# Designing a minibinder against an LprI-like domain

The target is the lysozyme inhibitor LprI-like N-terminal domain of a protein from Paracoccaceae. Its binding site spans several helices and adjoining loops, mixing hydrophobic, polar and charged surface.

Target sequence: MPLGAVAEGLKFSPRSVESCLDQGGWRDCIGAAANACMEATEGGYATPVIAGCLSAEHEWWDSELNARYSELQDRARDIDAEPAIEGMPPRPSEAEALREMQRAWIAYRDATCRYEELQWWGGTGASGAYIGCLMRLTGEQALTLRSYLAEG

Starting binder, 67 residues: MSEEERKELKDKLIMLFFHFFSTNRDSLSTEEIKEKFTEKIMEIFKDYPEGDVREIIREILDRQFGR

Structure prediction before any mutation:
């Protein structure tokens, strides 16, 4: 006899996050799609579903972060191509500064999430602490990059 | 519940706690986080022995906020 139904594929959609942001939300929108994913996925609060839904929202924020970063880099390159202002020191490269900021953030995220994982060492909760931390920090950085674009 | 079942439930509740905490830490006080997280977990896991669920919740909250 084959096994009965295996756990259904995740029912992930970013809609809950997008709606929260459209209504004026900010950092409190992070996690909304993972919540909806757990509620919509058969098997609900089984451990693989919880972890999968958190990971899916983290991946969505990572995609958003990379898209906003690419837009900022395009803008930074346009700014870097402007002629020097006579009488002023050469302007430091905006594209290089943006790259340096993002590299520092990656190092910060990784170190922070390893530290948070250690607080729960000894069970599967440690991996949940890790993925939740990745989702949170990646969402926060994506929103920060959005704010830089909005200022433009 | 068995020791193994308790461990599995605690692992789930830790995952859900980090999710809840990270999404509410800027908008809710510590006491509101404790109260609302407890309410959510008791509803989700209403088919588990209530005393056992509450004890695990206490352990998680004490770990996060009591040390």
């Amino acid at each position: 006899m084959p096994l009965g139904a295996v756990a259904e594929g995740l029912k992930f959609s970013p809609r809950s996050v997008e709606s929260c942001l459209d209504q004026g939300g900010w950092r409190d929108c992070i996690g909304a799609a993972a919540n909806a994913c757990m509620e919509a996925t058969e098997g609900g609060y089984a451990t693989p579903v919880i972890a999968g839904c958190l990971s899916a929202e983290h991946e969505w924020w990572d995609s958003e972060l990379n898209a906003r970063y690419s837009e900022l880099q395009d803008r930074a390159r346009d700014i870097d191509a402007e002629p020097a202002i006579e009488g002023m020191p050469p302007r430091p490269s905006e594209a290089e500064a943006l790259r340096e900021m993002q590299r520092a953030w990656i190092a910060y995220r990784d170190a922070t999430c390893r530290y948070e994982e250690l607080q729960w060492w000894g069970g599967t909760g440690a991996s949940g602490a890790y993925i939740g931390c990745l989702m949170r920090l990646t969402g926060e950085q994506a929103l920060t990059l959005r704010s830089y674009l909005a200022e433009g | 519940m068995s020791e193994e079942e308790r461990k599995e439930l605690k692992d789930k509740l830790i995952m859900l706690f980090f999710h809840f905490f990270s999404t509410n830490r800027d908008s809710l006080s510590t006491e509101e986080i404790k109260e609302k997280f407890t309410e959510k977990i008791m509803e989700i896991f209403k088919d588990y022995p209530e005393g056992d669920v509450r004890e695990i919740i206490r352990e998680i909250l004490d770990r996060q906020f009591g040390r």

All structures and outcomes here are model predictions, untested by experiment. Each step is compared with the reference, the best design so far. Substitutions are always in the binder.

## Step 1

Problem: How does D26S + I60Y, in a loop and helix 3, compare with the start?

Solution: The calculation disfavors it, and the start remains the reference. No reliable binding pose emerges. Serine cannot reproduce D26's salt bridge to target R27, and tyrosine is bulkier than I60, which rests against target W120. Either could matter.

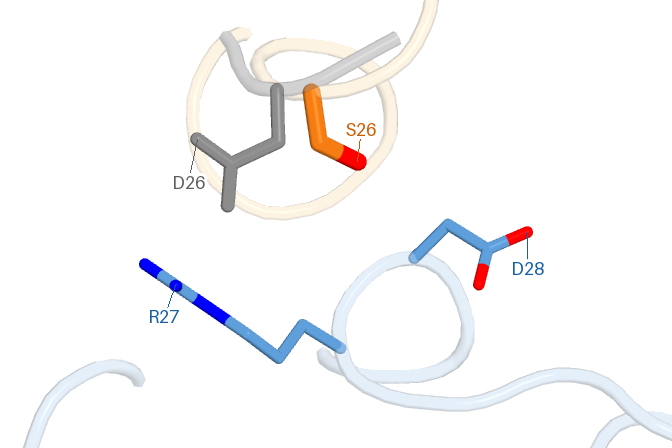
D26S overlaid on the earlier pose near target R27 and D28, with the old side chain gray, the new orange and target residues blue. Only one of the repeated predictions is pictured each time, with dashes for its possible hydrogen bonds; some don't hold up in repeat predictions, and the text doesn't count them.

## Step 2

Problem: What does I14T + H19F do in helix 1?

Solution: Predicted affinity increases, and both substitutions carry forward. H19's hydrogen bonds to target N35 and the G31 backbone disappear, but F19 still touches those residues and L54 while adding A34 and M38. T14 keeps target W120 and loses G125. A hydrophobic ring plausibly suits the patch around F19, though the pair shares the credit.

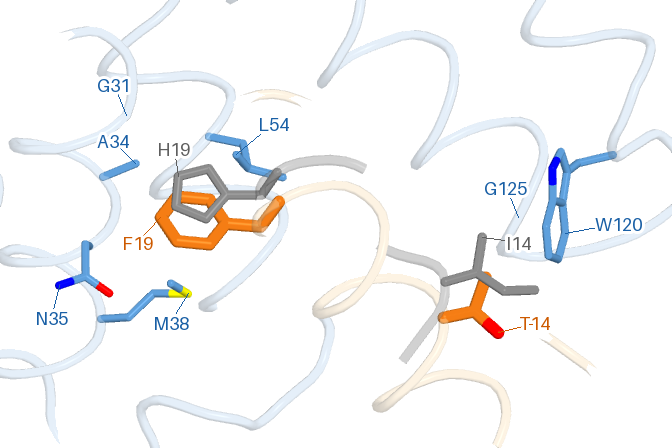
I14T + H19F with target G31, A34, N35, M38, L54, W120 and G125.

## Step 3

Problem: How does Q64H fare in helix 3?

Solution: It comes out behind in the prediction and is dropped. Q64 hydrogen-bonds to target W120, which histidine only grazes. The flexible amide probably reaches a geometry that the ring cannot.

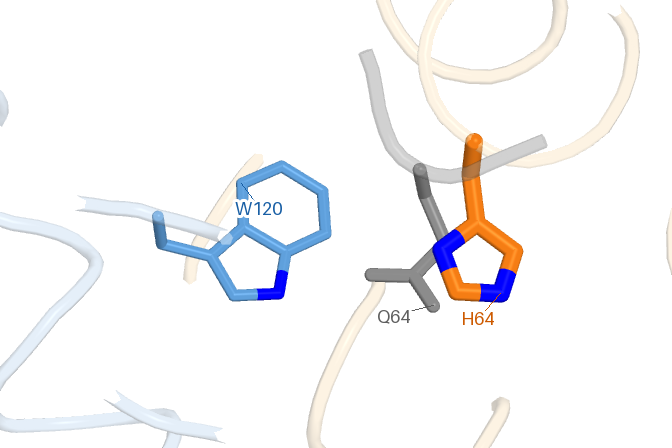
Q64H beside target W120.

## Step 4

Problem: What follows from I60F + R63I in helix 3?

Solution: The pair is predicted to diminish binding and is discarded. Its placement is uncertain. R63 lies against target W120 and donates a hydrogen bond to the Q119 backbone, which isoleucine's side chain cannot do. Enlarging I60, which only brushes W120, may also contribute.

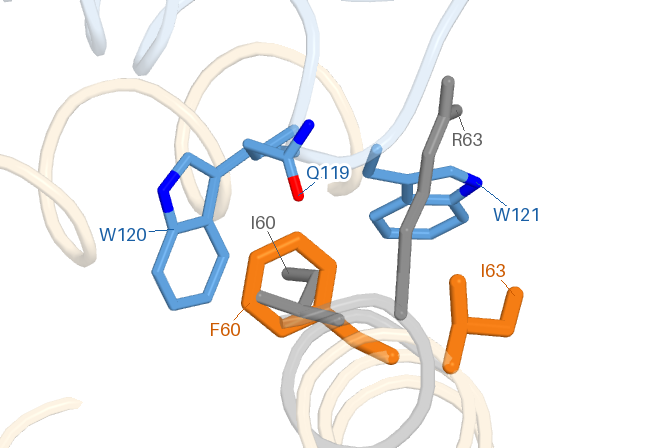
I60F + R63I near target Q119, W120 and W121.

## Step 5

Problem: How does helix 1 respond to K12T + F18K?

Solution: Predicted affinity decreases, so the reference stands. The model finds no dependable pose. In the reference, K12 touches target Y45, while F18 covers W120, G125, G128 and A129. A charge on that largely nonpolar surface is a plausible cost, but is not tested alone.

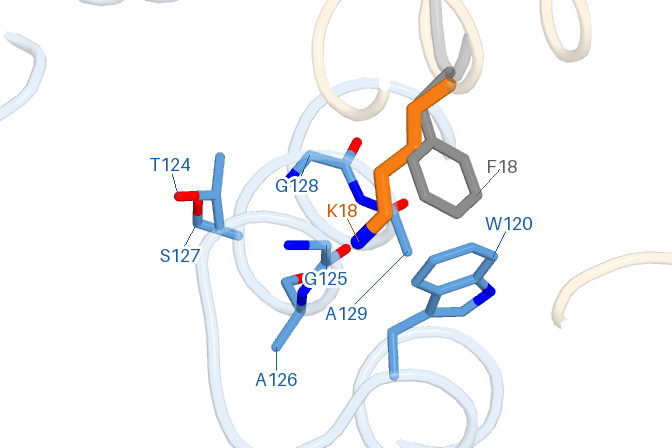
F18K overlaid on the earlier pose near target W120 and T124 through A129.

## Step 6

Problem: What is the effect of D11E in helix 1?

Solution: The calculation favors it, making a new reference. D11 hydrogen-bonds to target T124; glutamate gives up that bond but touches both T124 and T47. Binder T14 also gains target T124 and G125, and F19 gains M135, while F18 loses G125. The extra reach may let the helix settle better.

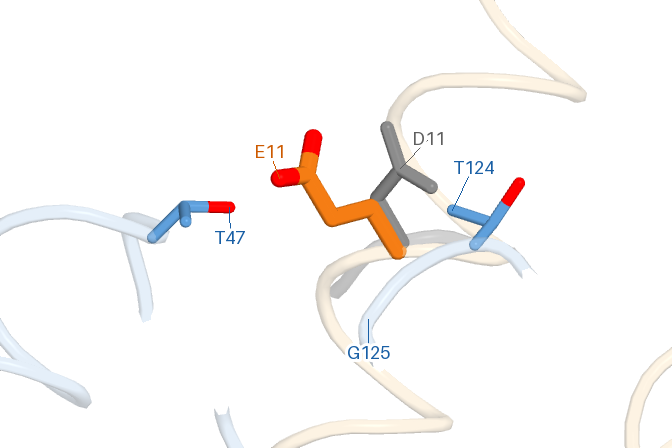
D11E with target T47, T124 and G125.

## Step 7

Problem: Where does E11F + R63H, in helices 1 and 3, rank?

Solution: It falls far behind in the prediction and is set aside. F11 touches target T47 and T124 as glutamate does, but without a charge. H63 retains the hydrogen bond to target Q119's backbone and loses the one to W121's. Shorter reach at 63 and lost polarity at 11 are both possible causes.

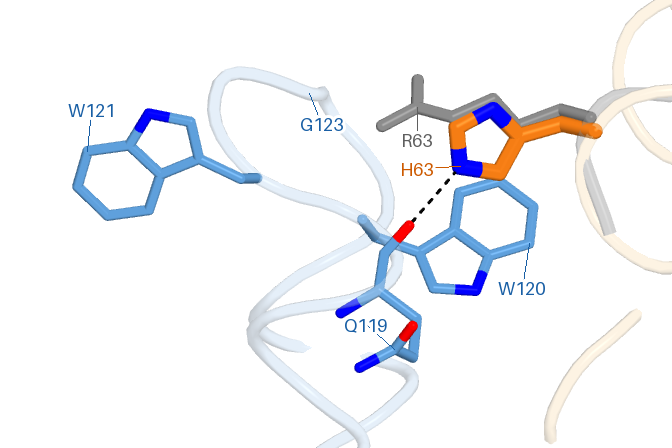
R63H near target Q119, W120, W121 and G123.

## Step 8

Problem: What happens with S22W + I44V in helices 1 and 2?

Solution: The calculation strongly disfavors the pair, leaving the reference unchanged. No convincing complex is found. S22 sits against target G132 and R136, where tryptophan may be too large. Valine also shortens the side chain that meets target Y45.

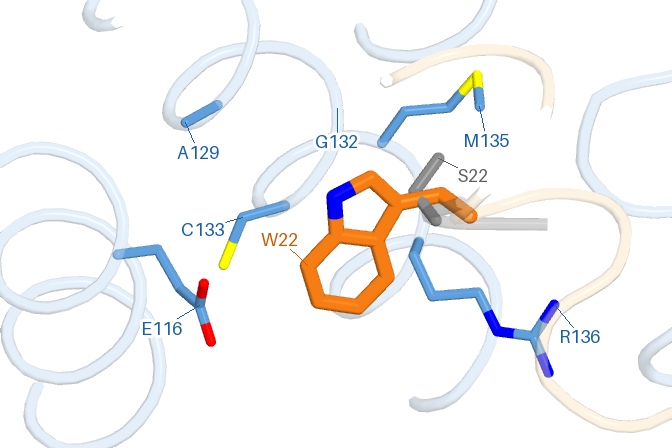
S22W near target E116, A129, G132, C133, M135 and R136.

## Step 9

Problem: How does T14L + D26E, in helix 1 and the loop, perform?

Solution: Predicted affinity drops, and neither is kept. E26 preserves the salt bridge to target R27. L14 keeps target W120 and G125 but loses T124, and binder R63 loses its bond to the W121 backbone. The larger side chains may shift the fit.

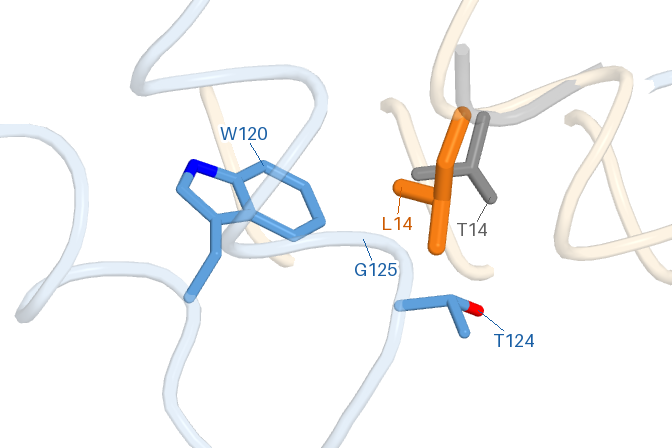
T14L with target W120, T124 and G125.

## Step 10

Problem: What does R63K do in helix 3?

Solution: It is predicted to diminish binding sharply, so arginine stays. Lysine keeps the positive charge and still lies against target W120, but the hydrogen bonds to the Q119 and W121 backbones vanish. Arginine's branched array of donors therefore seems to matter beyond its charge.

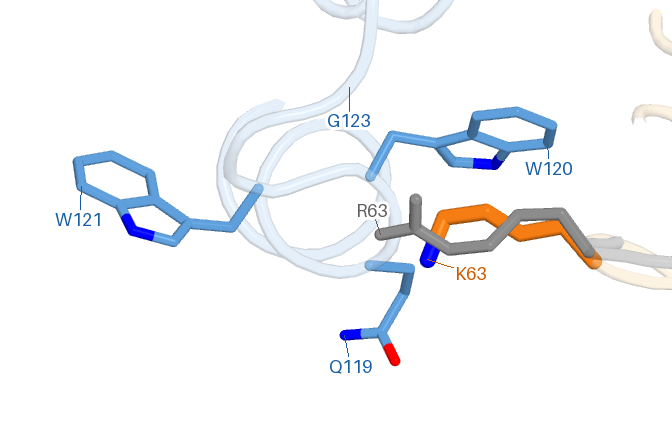
R63K near target Q119, W120, W121 and G123.

## Step 11

Problem: How does the loop substitution R25N fare?

Solution: Predicted affinity decreases steeply, and the reference holds. R25 forms a salt bridge with target E116 and lies against R136, whereas asparagine makes no lasting contact. These interactions apparently outweigh any repulsion between the arginines.

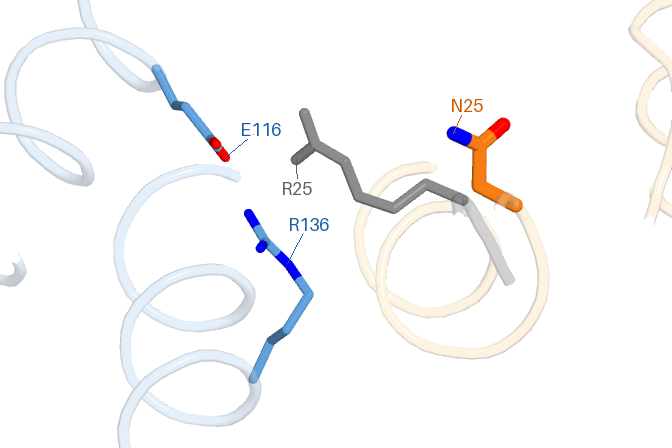
R25N with target E116 and R136.

## Step 12

Problem: What comes of L16R + F19Y in helix 1?

Solution: The pair is heavily disfavored by the calculation and is dropped. It yields no trustworthy pose. L16 nestles against target Y45 and I50, and F19 against a patch including M38, L54 and M135. Burying a charge or an extra hydroxyl on these surfaces could be costly.

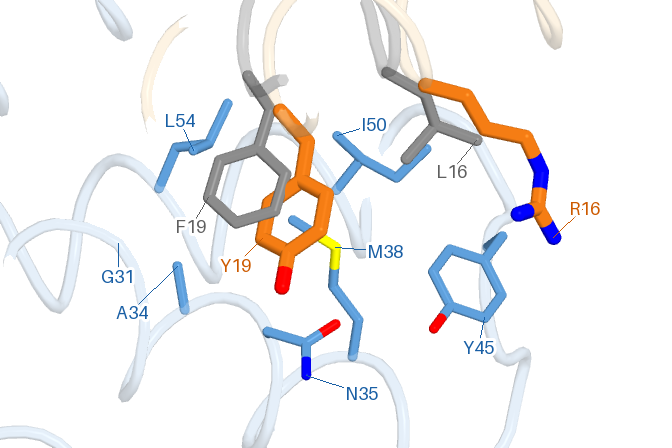
L16R + F19Y near target G31, A34, N35, M38, Y45, I50 and L54.

## Step 13

Problem: How does E11Q + K12W in helix 1 compare?

Solution: It comes out far behind in the prediction and is not kept. K12 only skims the target, while W12 contacts target Y45 and A46 and hydrogen-bonds to the Y45 backbone. However, Q11 loses its charge and target T47, and binder S22 and I60 lose R136 and W120, respectively. A local gain may come at the expense of the wider fit.

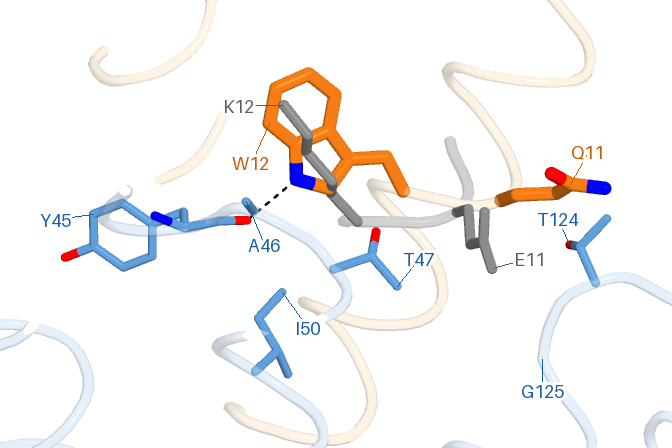
E11Q + K12W with target Y45, A46, T47, I50, T124 and G125.

## Step 14

Problem: What is the result of F18V + S22P in helix 1?

Solution: Predicted affinity falls sharply, so both are discarded. The pose is unreliable. Valine offers less surface than F18 to target W120, G128 and A129, and proline may distort the helix opposite G132 and R136.

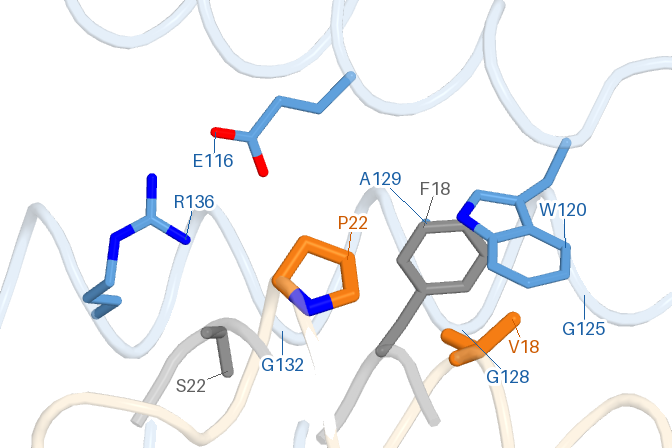
F18V + S22P near target E116, W120, G125, G128, A129, G132 and R136.

## Step 15

Problem: Where does R6Y + S22N in helix 1 rank?

Solution: The pair is predicted to boost binding greatly and becomes the reference. N22 retains serine's contacts with target G132 and R136 and adds a hydrogen bond to R136, a likely source of the gain. Neither R6 nor Y6 steadily touches the target, but an indirect contribution cannot be excluded.

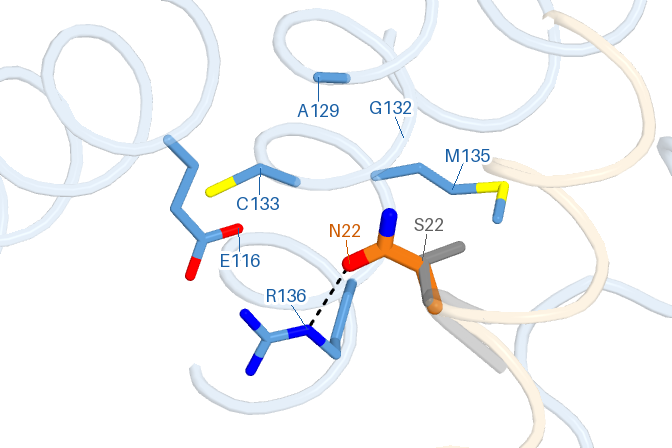
S22N near target E116, A129, G132, C133, M135 and R136.

## Step 16

Problem: What does R25S do in the loop?

Solution: The calculation disfavors it, and R25 stays. Like asparagine earlier, serine loses the salt bridge to target E116 and the contact with R136. A short, neutral side chain seems unable to replace arginine here.

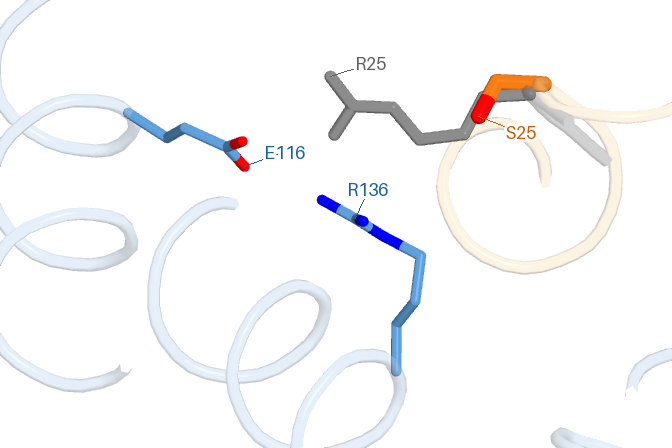
R25S with target E116 and R136.

## What this target wants

The best design comes from step 15 and carries R6Y + D11E + I14T + H19F + S22N. It ranks far ahead of the start in the prediction, with a confidently modelled interface.

Final binder: MSEEEYKELKEKLTMLFFFFFNTNRDSLSTEEIKEKFTEKIMEIFKDYPEGDVREIIREILDRQFGR

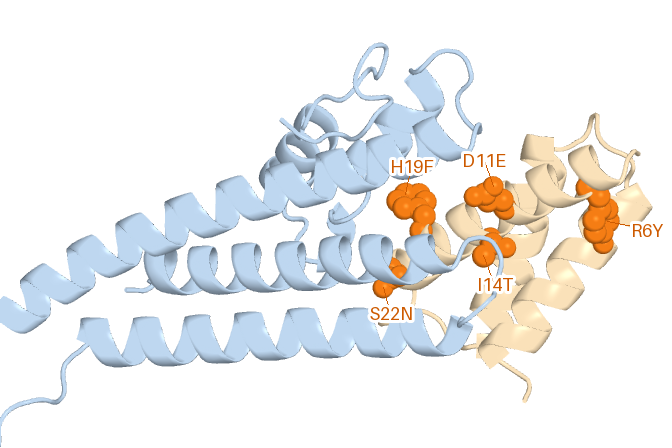
The final complex, with the target pale blue, the binder pale orange and side chains changed from the start as orange spheres.

The predictions favor a hydrophobic face on binder helix 1: M15 and L16 against target I50, F18 against W120 and A129, and F19 against M38, L54 and M135. Binder T14 and I60 also meet target W120, and I44 meets Y45. Support for most of these comes from paired substitutions or contacts alone.

Around that face, the predictions favor polar side chains with suitable reach. Single substitutions support glutamate at 11 by target T47 and T124, arginine at 25 for E116, arginine at 63 for the backbone around W120, and glutamine at 64 for W120 itself. Binder N22 hydrogen-bonds to target R136, and D26 pairs with R27.

The calculations argue most clearly against replacing R25 or R63, even with lysine at 63. More tentatively, they advise against charges at 16 or 18, a smaller residue at 18, tyrosine at 19, tryptophan or proline at 22, and aromatic rings at 60.